Reading an interface one change at a time: a minibinder against sigma-70

Target, RNA polymerase subunit sigma-70 from Actinomycetota (possibly a single domain of it): MASRGGRMNNLKNLDVLVMNAKQLNADALTALYDNYLPHVFRYIYYQVNDRPLAEDLTSEVFLKMLVAIPDFREDGKSFYPWLLRIAKNTTLDYLRSKSKRSHVLFDDDIEELLFESRNKADLEQTVISALDAEEVKKAVVKLTDEQQQVLLLKFTMGLSNNGIGKVLEKTEGSIKSLQVRALASLRRLLERQEEPEERVEPMITEAKKSLFRKA
Binder, the 63-residue minibinder we start from: SSKEYEKMTPIELPKAFIDLAKKLKRNEDNGDFEENDEIREKLKAVSKEIGKMLWPVMFGIPQ

The two are predicted to dock like this:
Amino acid sequence: MASRGGRMNNLKNLDVLVMNAKQLNADALTALYDNYLPHVFRYIYYQVNDRPLAEDLTSEVFLKMLVAIPDFREDGKSFYPWLLRIAKNTTLDYLRSKSKRSHVLFDDDIEELLFESRNKADLEQTVISALDAEEVKKAVVKLTDEQQQVLLLKFTMGLSNNGIGKVLEKTEGSIKSLQVRALASLRRLLERQEEPEERVEPMITEAKKSLFRKA
Amino acid sequence: SSKEYEKMTPIELPKAFIDLAKKLKRNEDNGDFEENDEIREKLKAVSKEIGKMLWPVMFGIPQ
């Protein structure tokens, strides 16, 4: 997969790619699928924490994209938020209604695509002590659903505030306030966790602690 | 520079983001735009470190 080029070509290339995909050009659709599949999968996987289910829902998102993209009317910069909004709605529909099982449309290389969408050095450099990661996780799960979504979309999915607003159907100003409140809440929760431990569930986490400790 | 954020703890990173975001808003409200590009670059850097902090938590990477 060629890099984006990094300049005005990047913006023009995405606009042209989306324009060709709106005409159902197979090469353009394949390029969009290859570029965005890891992002859609990660977003859904956070919600459902079930790999086969996340694969099925990701396939459904791209089928919905195929149906909806002729009617996409915004510029290329809006494509990513638009796609993630489809992912959000597809996941919510499943969670509300025991969505039907669709056929899996993944190839066998999903982990390689996820790996390519994220710098290998970033994955190796993101390992912190298992204790620190567990304490951050305990704080994150106590945030509201909206606070968790804004942290996910901003800091791990890389959307702009405007893009997050499109996914969550909120104004950009509301997103800026939500970001600050989510981080303030996270900080308060982490400060409280300096106190002695309570009922921690060690059995599930010890294997992960060993893996995180590999320095 | 942006490397200062790489050493920050999980408590310090949110504070750094909040402080920068509030400074940017105050500068915009006062019509003072001289520092805005520098503040936005710092926000990008701290956001990258927050992303590294949250990634294993949100995706459950077994490393």
């Amino acid at each position: 997969m060629a890099s984006r080029g990094g300049r005005m070509n990047n913006l023009k290339n995405l606009d042209v790619l989306v324009m060709n995909a709106k005409q159902l050009n197979a090469d353009a659709l394949t390029a969009l699928y290859d570029n965005y599949l890891p992002h859609v999968f990660r977003y859904i996987y956070y919600q459902v924490n079930d790999r086969p289910l996340a694969e099925d829902l990701t396939s459904e998102v791209f089928l919905k994209m195929l149906v909806a993209i002729p009617d996409f009317r915004e510029d290329g910069k809006s494509f990513y938020p638009w796609l993630l909004r489809i992912a959000k709605n597809t996941t919510l529909d499943y969670l509300r209604s025991k969505s039907k099982r669709s056929h899996v449309l993944f190839d066998d290389d999903i982990e390689e695509l996820l790996f390519e969408s994220r710098n290998k050095a970033d994955l190796e450099q993101t390992v912190i002590s298992a204790l620190d990661a567990e304490e951050v996780k305990k704080a994150v799960v106590k945030l509201t659903d909206e606070q968790q979504q804004v942290l996910l979309l901003k800091f791990t999915m890389g959307l702009s505030n405007n893009g997050i607003g499109k996914v969550l159907e909120k104004t950009e100003g509301s997103i800026k306030s939500l970001q600050v409140r989510a981080l303030a809440s996270l900080r308060r929760l982490l400060e409280r966790q300096e106190e002695p431990e309570e009922r921690v569930e060690p059995m599930i986490t010890e294997a992960k602690k060993s893996l995180f400790r590999k320095a | 520079s942006s490397k200062e954020y790489e050493k920050m703890t999980p408590i310090e990173l949110p504070k750094a983001f909040i402080d920068l975001a509030k400074k940017l808003k105050r500068n915009e409200d006062n019509g003072d735009f001289e520092e805005n590009d520098e503040i936005r670059e710092k926000l990008k850097a701290v956001s990258k470190e927050i992303g590294k902090m949250l990634w294993p938590v949100m995706f459950g990477i077994p490393q």

Sigma-70 proteins help RNA polymerase recognize promoters. The site on this one is built mostly from helices. Part of it is greasy, with V136, V140, L151, L152, F155, V180, L183, A184 and L190. Around and between these sit polar and charged residues, among them R42, Y46, K137, T156, R187 and E191.

The binder meets this surface with two helices. On helix 1, P10, I11, P14, K15, F17 and I18 face the target, with I18 set against V180, L183 and A184. On helix 2, S47, I50 and L54 lie against F155, V57 sits over V136, K137 and V140, and W55, M58 and F59 reach the area around R42, Y46 and L152.

All the structures and binding outcomes here are calculated, not measured in a lab. Each candidate is compared with the baseline, meaning the best design so far, and replaces it only if it is predicted to bind better. Try to answer each question before reading on.

I'm planning to introduce W55->Q/F59->M. What happens to binding? Predicted binding decreases, so the baseline stays as it is. Both residues are on helix 2. In the baseline, W55 lies against the target's R42, while F59 touches R42, Y46, L152 and T156. Q55 finds no lasting partner on the target. M59 keeps Y46, and its backbone hydrogen-bonds to N49, but its other contacts go. The binder also settles differently. A likely reason is the loss of two broad aromatic side chains, though the pair was tested together and the blame can't be divided.

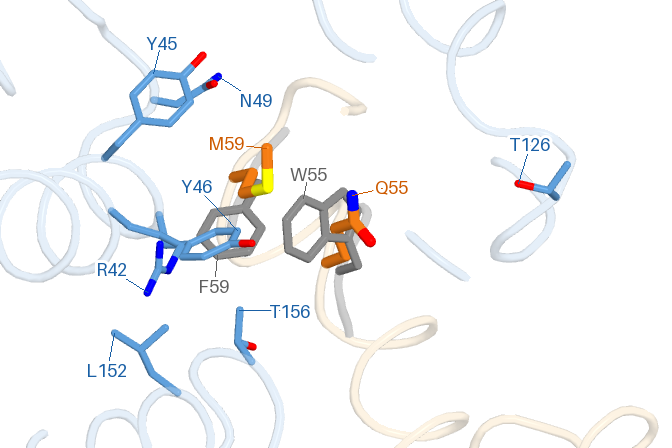
Close-up of W55->Q/F59->M with the old side chains in gray, the new ones in orange and the target's residues, including R42, Y46, L152 and T156, in blue. The close-ups each come from a single predicted structure, whose polar contacts are dashed; the discussion ignores those that don't recur across predictions.

Is binding gained or reduced with I18->S? Reduced, and by a large margin in the prediction; the baseline is kept. I18 is on helix 1, against the target's V180, L183 and A184. S18 keeps only a faint touch on L183. Nearby, K15 loses R187 and I50 loses L183, while L54 picks up L151. Serine is small and polar, so it probably leaves this greasy patch poorly covered.

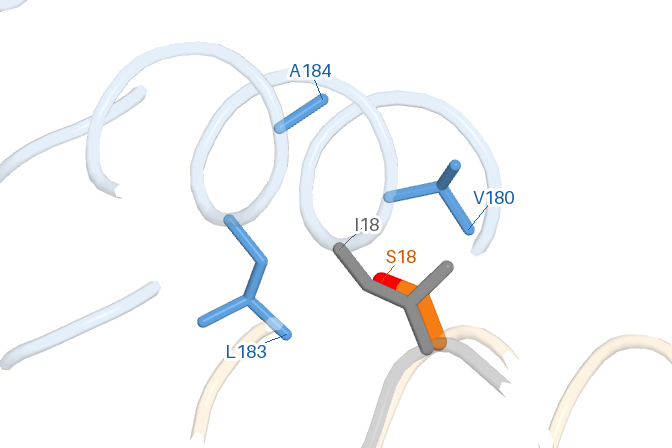
Close-up of I18->S beside the target's V180, L183 and A184.

True or false: M58->F would boost the binder's affinity for the target. True, predicted affinity goes up, and F58 joins the baseline. Position 58 is on helix 2, where M58 touches Y46, L151 and L152 of the target. F58 holds all of these and adds V140 and T156. The binder shifts a little, and there is a cost elsewhere: F17 lets go of K154 and F59 lets go of Y46. The larger aromatic ring probably fills this mostly greasy pocket more fully than methionine does.

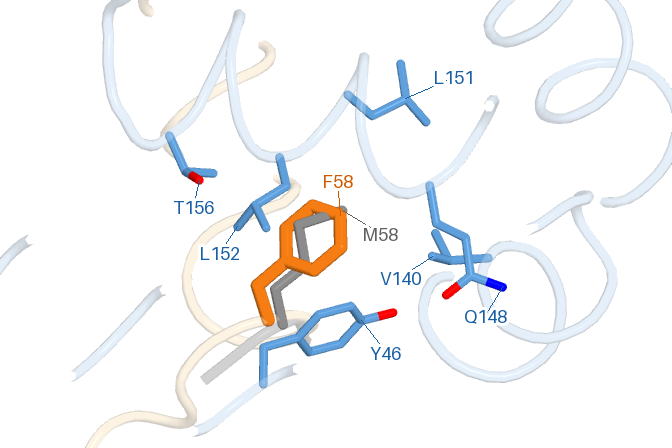
Close-up of M58->F with the target's Y46, V140, Q148, L151, L152 and T156.

Is F58->Y a gain-of-affinity substitution? No, it is predicted to reduce affinity severely, and F58 stays in the baseline. Tyrosine is phenylalanine with a hydroxyl added, so the ring itself is retained. Even so, the model can't place Y58 with any confidence, which means its contacts can't be compared with those F58 makes to Y46, V140, L151, L152 and T156. One plausible reading is that the added polar group is unwelcome among the leucines and valine.

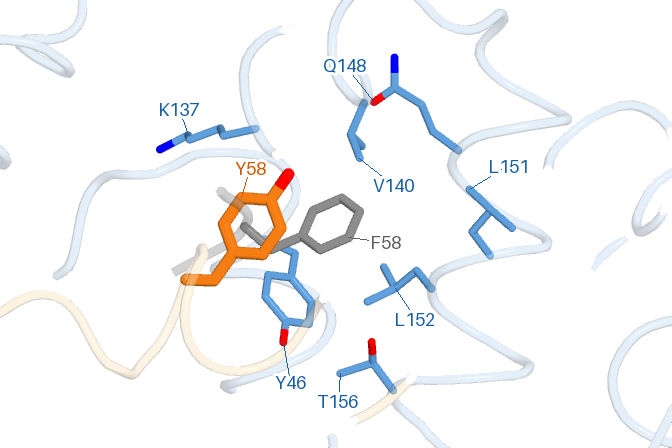
Close-up of F58->Y with the target's Y46, K137, V140, Q148, L151, L152 and T156.

I'm planning to introduce F58->Q. What happens to binding? Predicted binding drops sharply, and the baseline is unchanged. Q58 gives up the pocket around Y46, V140, L151, L152 and T156. It turns up beside the target's N49 and K137 instead, with a hydrogen bond to N49. The binder moves, W55 loses R42, and F59 trades R42 and T156 for Y46 and V140. The new hydrogen bond doesn't appear to make up for the greasy contact that a polar glutamine can't supply.

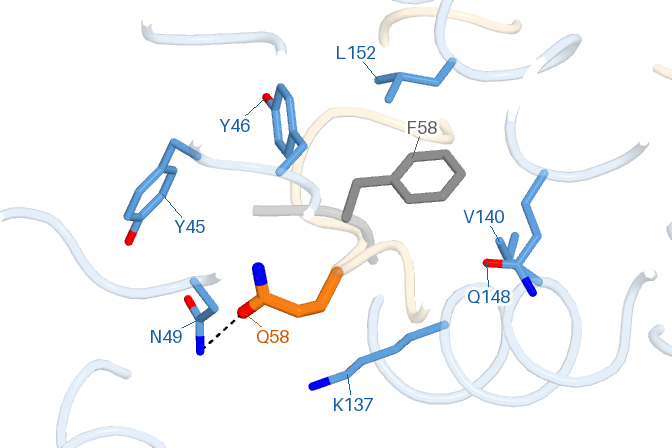
Close-up of F58->Q with the target's Y45, Y46, N49, K137, V140, Q148 and L152.

Is binding gained or reduced with I61->E? Neither; it is predicted to be about the same, so I61 remains in the baseline. This residue is in the loop after helix 2, at the margin of the interface. I61 only grazes the target's R118, and E61 only grazes Y45, with some shift in how the binder sits. Since so little contact is at stake, it makes sense that even a swap from greasy to negatively charged hardly matters.

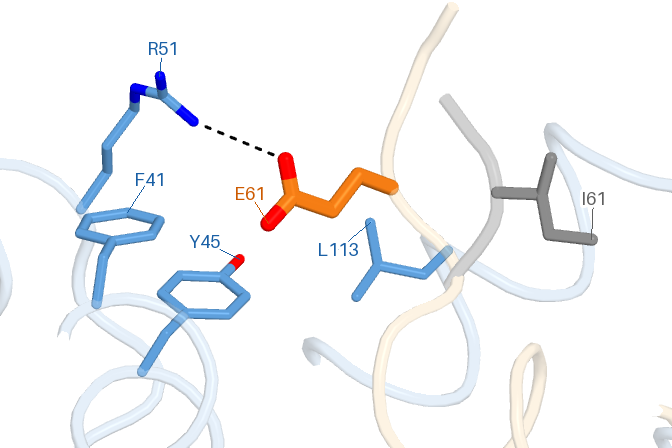
Close-up of I61->E, the old binder laid onto the new pose, with the target's F41, Y45, R51 and L113.

True or false: P62->Y would boost the binder's affinity for the target. False; predicted affinity stays about level, and P62 is retained. This is the neighboring loop position, near the end of the chain. P62 brushes the target's R118, whereas the bigger Y62 rests firmly against it. The extra contact brings no predicted benefit, and the contacts don't show why.

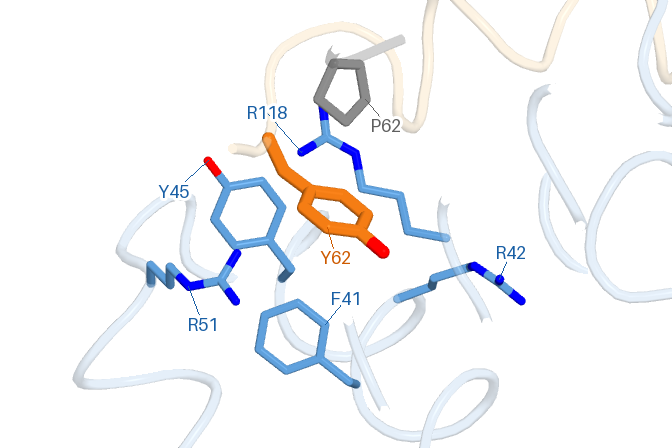
Close-up of P62->Y, the old binder laid onto the new pose, with the target's F41, R42, Y45, R51 and R118.

Is F17->K/K52->N a gain-of-affinity substitution? No, predicted affinity falls a long way, and neither change is adopted. F17, on helix 1, lies against the target's F155 and L183. K52, on helix 2, touches T126. The model gives no trustworthy placement for either new side chain. Swapping a greasy ring for a charged lysine beside F155 and L183 is a likely source of trouble, but K52->N came along with it, so its share is unknown.

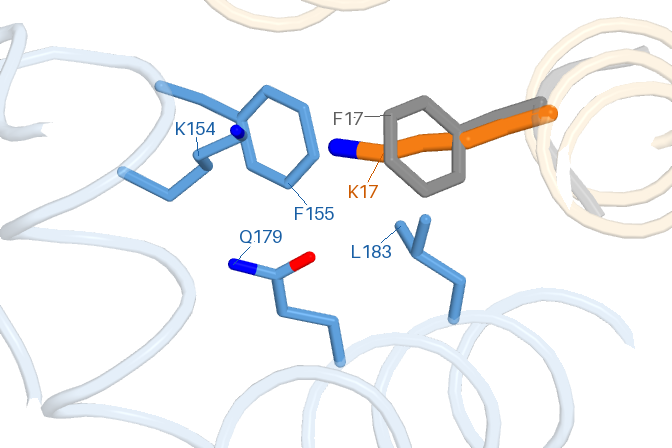
Close-up of F17->K, laid onto the earlier design's pose, with the target's K154, F155, Q179 and L183.

I'm planning to introduce K15->Q/I61->E. What happens to binding? Predicted binding stays roughly put, and the baseline keeps K15 and I61. K15 is on helix 1 against the target's R187, where two positive charges meet. Q15 removes one of them, stays against R187 and adds a hydrogen bond to it. E61 makes no lasting contact. Easing the charge clash might sound helpful, but no gain is predicted, and the contacts don't explain why.

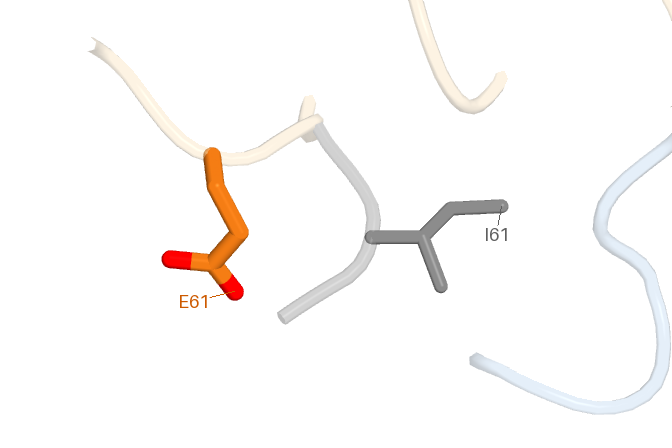
Close-up of I61->E, the old binder laid onto the new pose, with no target residue close enough to be drawn.

Is binding gained or reduced with K48->I/V57->I? Neither; the prediction is about the same, and the baseline stands. Both positions are on helix 2. Residue 48 has no lasting target contact before or after. V57 covers V136, K137 and V140, and the slightly longer I57 reaches A133 as well. Meanwhile L54 gains L151, but P56 loses A133 and F59 loses T156. These gains and losses may roughly cancel.

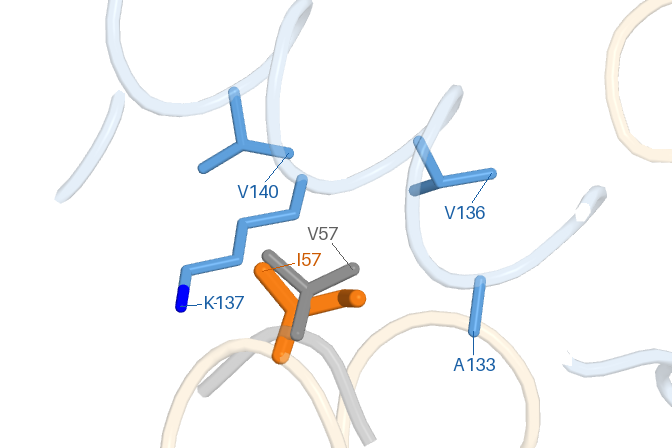
Close-up of V57->I with the target's A133, V136, K137 and V140.

True or false: I18->W would boost the binder's affinity for the target. False; predicted affinity goes down steeply, and I18 stays. Tryptophan is greasy like isoleucine but much larger. W18 still meets the target's V180 but loses L183 and A184. Elsewhere I50 loses L183 and F59 loses T156. The side chain is probably too bulky for this spot, so being greasy isn't enough here.

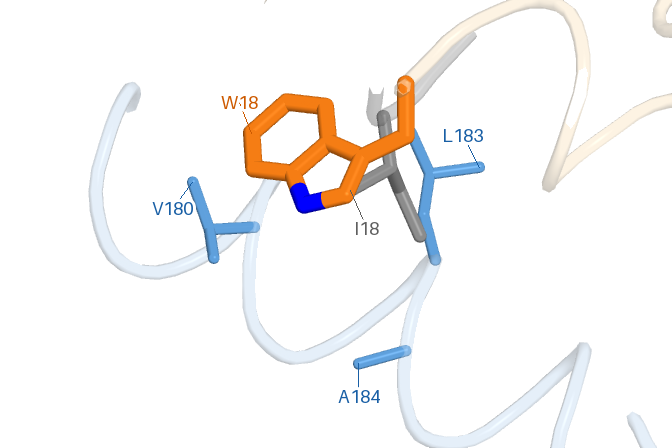
Close-up of I18->W with the target's V180, L183 and A184.

Is I18->H/K48->R a gain-of-affinity substitution? No, it is predicted to cut affinity heavily, and the baseline is unchanged. H18 keeps just a light touch on V180, where I18 also meets L183 and A184. R48 skims the target's R4, the binder shifts, and I50 loses L183. Polar histidine probably suits this greasy patch poorly, although the paired arginine means the drop can't be pinned on it alone.

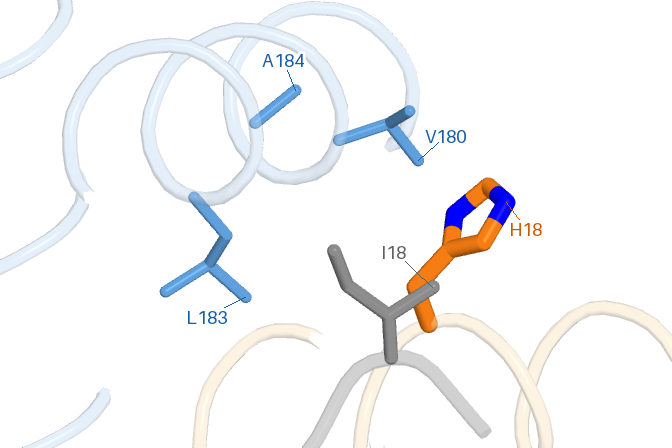
Close-up of I18->H with the target's V180, L183 and A184.

I'm planning to introduce P14->A/I61->E. What happens to binding? Predicted binding increases, and both changes enter the baseline. P14 is on helix 1, against the target's L183 and R187, and A14 touches the same two residues. E61 has no lasting contact. The binder's position shifts somewhat. I61->E on its own was predicted to be neutral, so P14->A is the likelier source of the gain, but the contacts don't reveal how it helps.

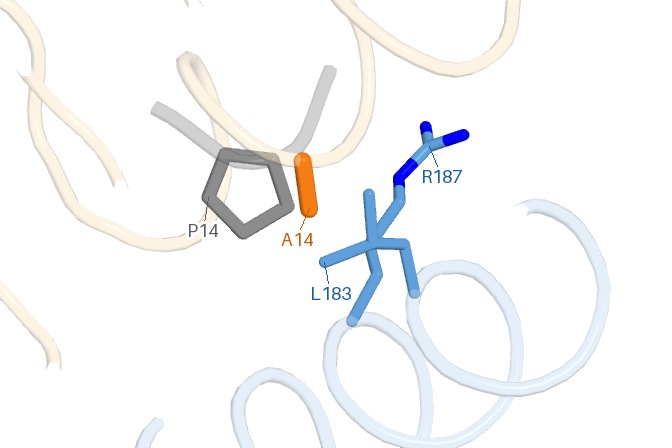
Close-up of P14->A with the target's L183 and R187.

Is binding gained or reduced with A14->W? Reduced, and the predicted loss is large, so A14 stays. W14 touches more of the target than A14 does: it keeps L183 and R187 and adds V136, L186 and L190. More contact doesn't mean better binding here. The likely problem is size, with a very large side chain forced in where a small one sits comfortably.

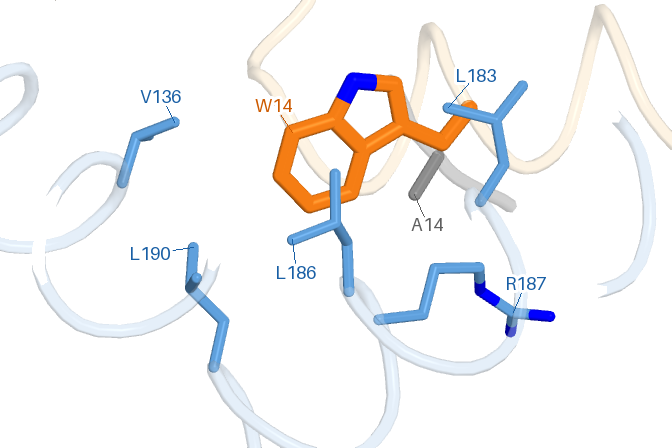
Close-up of A14->W with the target's V136, L183, L186, R187 and L190.

True or false: S2->F would boost the binder's affinity for the target. False; predicted affinity stays about level, and S2 is kept. Residue 2 is in the loop at the start of the chain. Neither S2 nor F2 makes a lasting contact with the target, though the binder's pose shifts a little. A greasy ring that has nothing to rest against probably has little to offer.

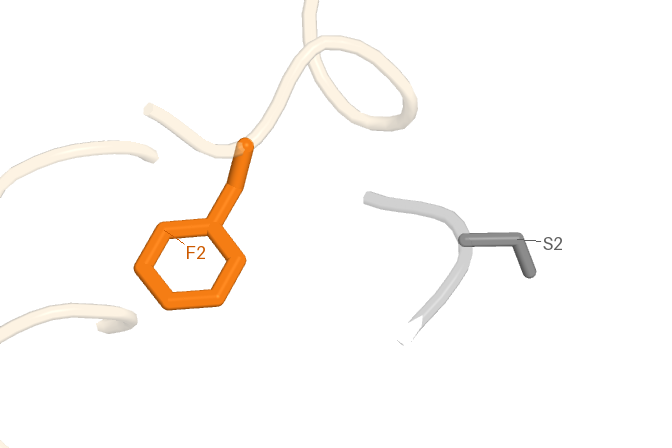
Close-up of S2->F, the old binder laid onto the new pose, with no target residue close enough to be drawn.

The best design overall is therefore the starting binder with P14->A/M58->F/I61->E. It is predicted to bind far better than the start, through an interface modelled with confidence.

Final design: SSKEYEKMTPIELAKAFIDLAKKLKRNEDNGDFEENDEIREKLKAVSKEIGKMLWPVFFGEPQ

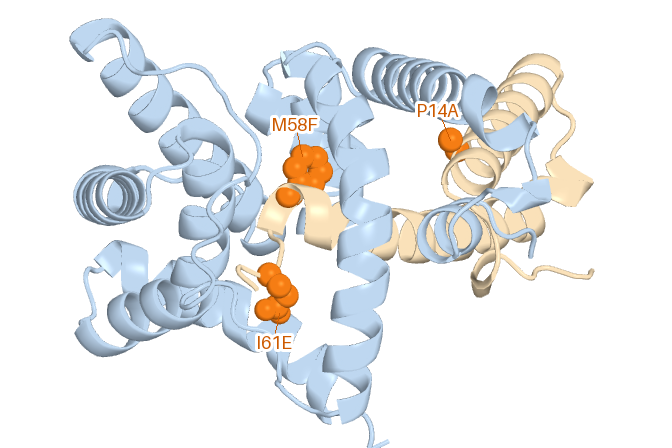
The whole final complex, with the target in pale blue, the binder in pale orange and the side chains that differ from the start as orange spheres.

What does this target want from a binder? The predictions favor a greasy core carried by both helices. At position 58 they favor phenylalanine, set among Y46, V140, L151, L152 and T156. Methionine is serviceable there, while tyrosine and glutamine are best avoided. At position 18 they favor a mid-sized greasy residue such as isoleucine against V180, L183 and A184: serine is too small and polar, tryptophan probably too large, and histidine looks poor, though it was tested with a second change.

Position 14, beside L183 and R187, favors something small. Alanine looks better than proline, and tryptophan looks much worse despite its extra contacts. Keeping F17 against F155 and L183, and the aromatics W55 and F59 near R42, also seems wise, but those positions were only changed in pairs, so the evidence is softer.

Other places look forgiving. Valine or isoleucine seems to serve at 57, and lysine or glutamine at 15. Changes at 2, 61 and 62, at the edges, are predicted to matter little. The broader lesson is to match size and greasiness to each pocket, and not to assume that an added contact or hydrogen bond will improve binding.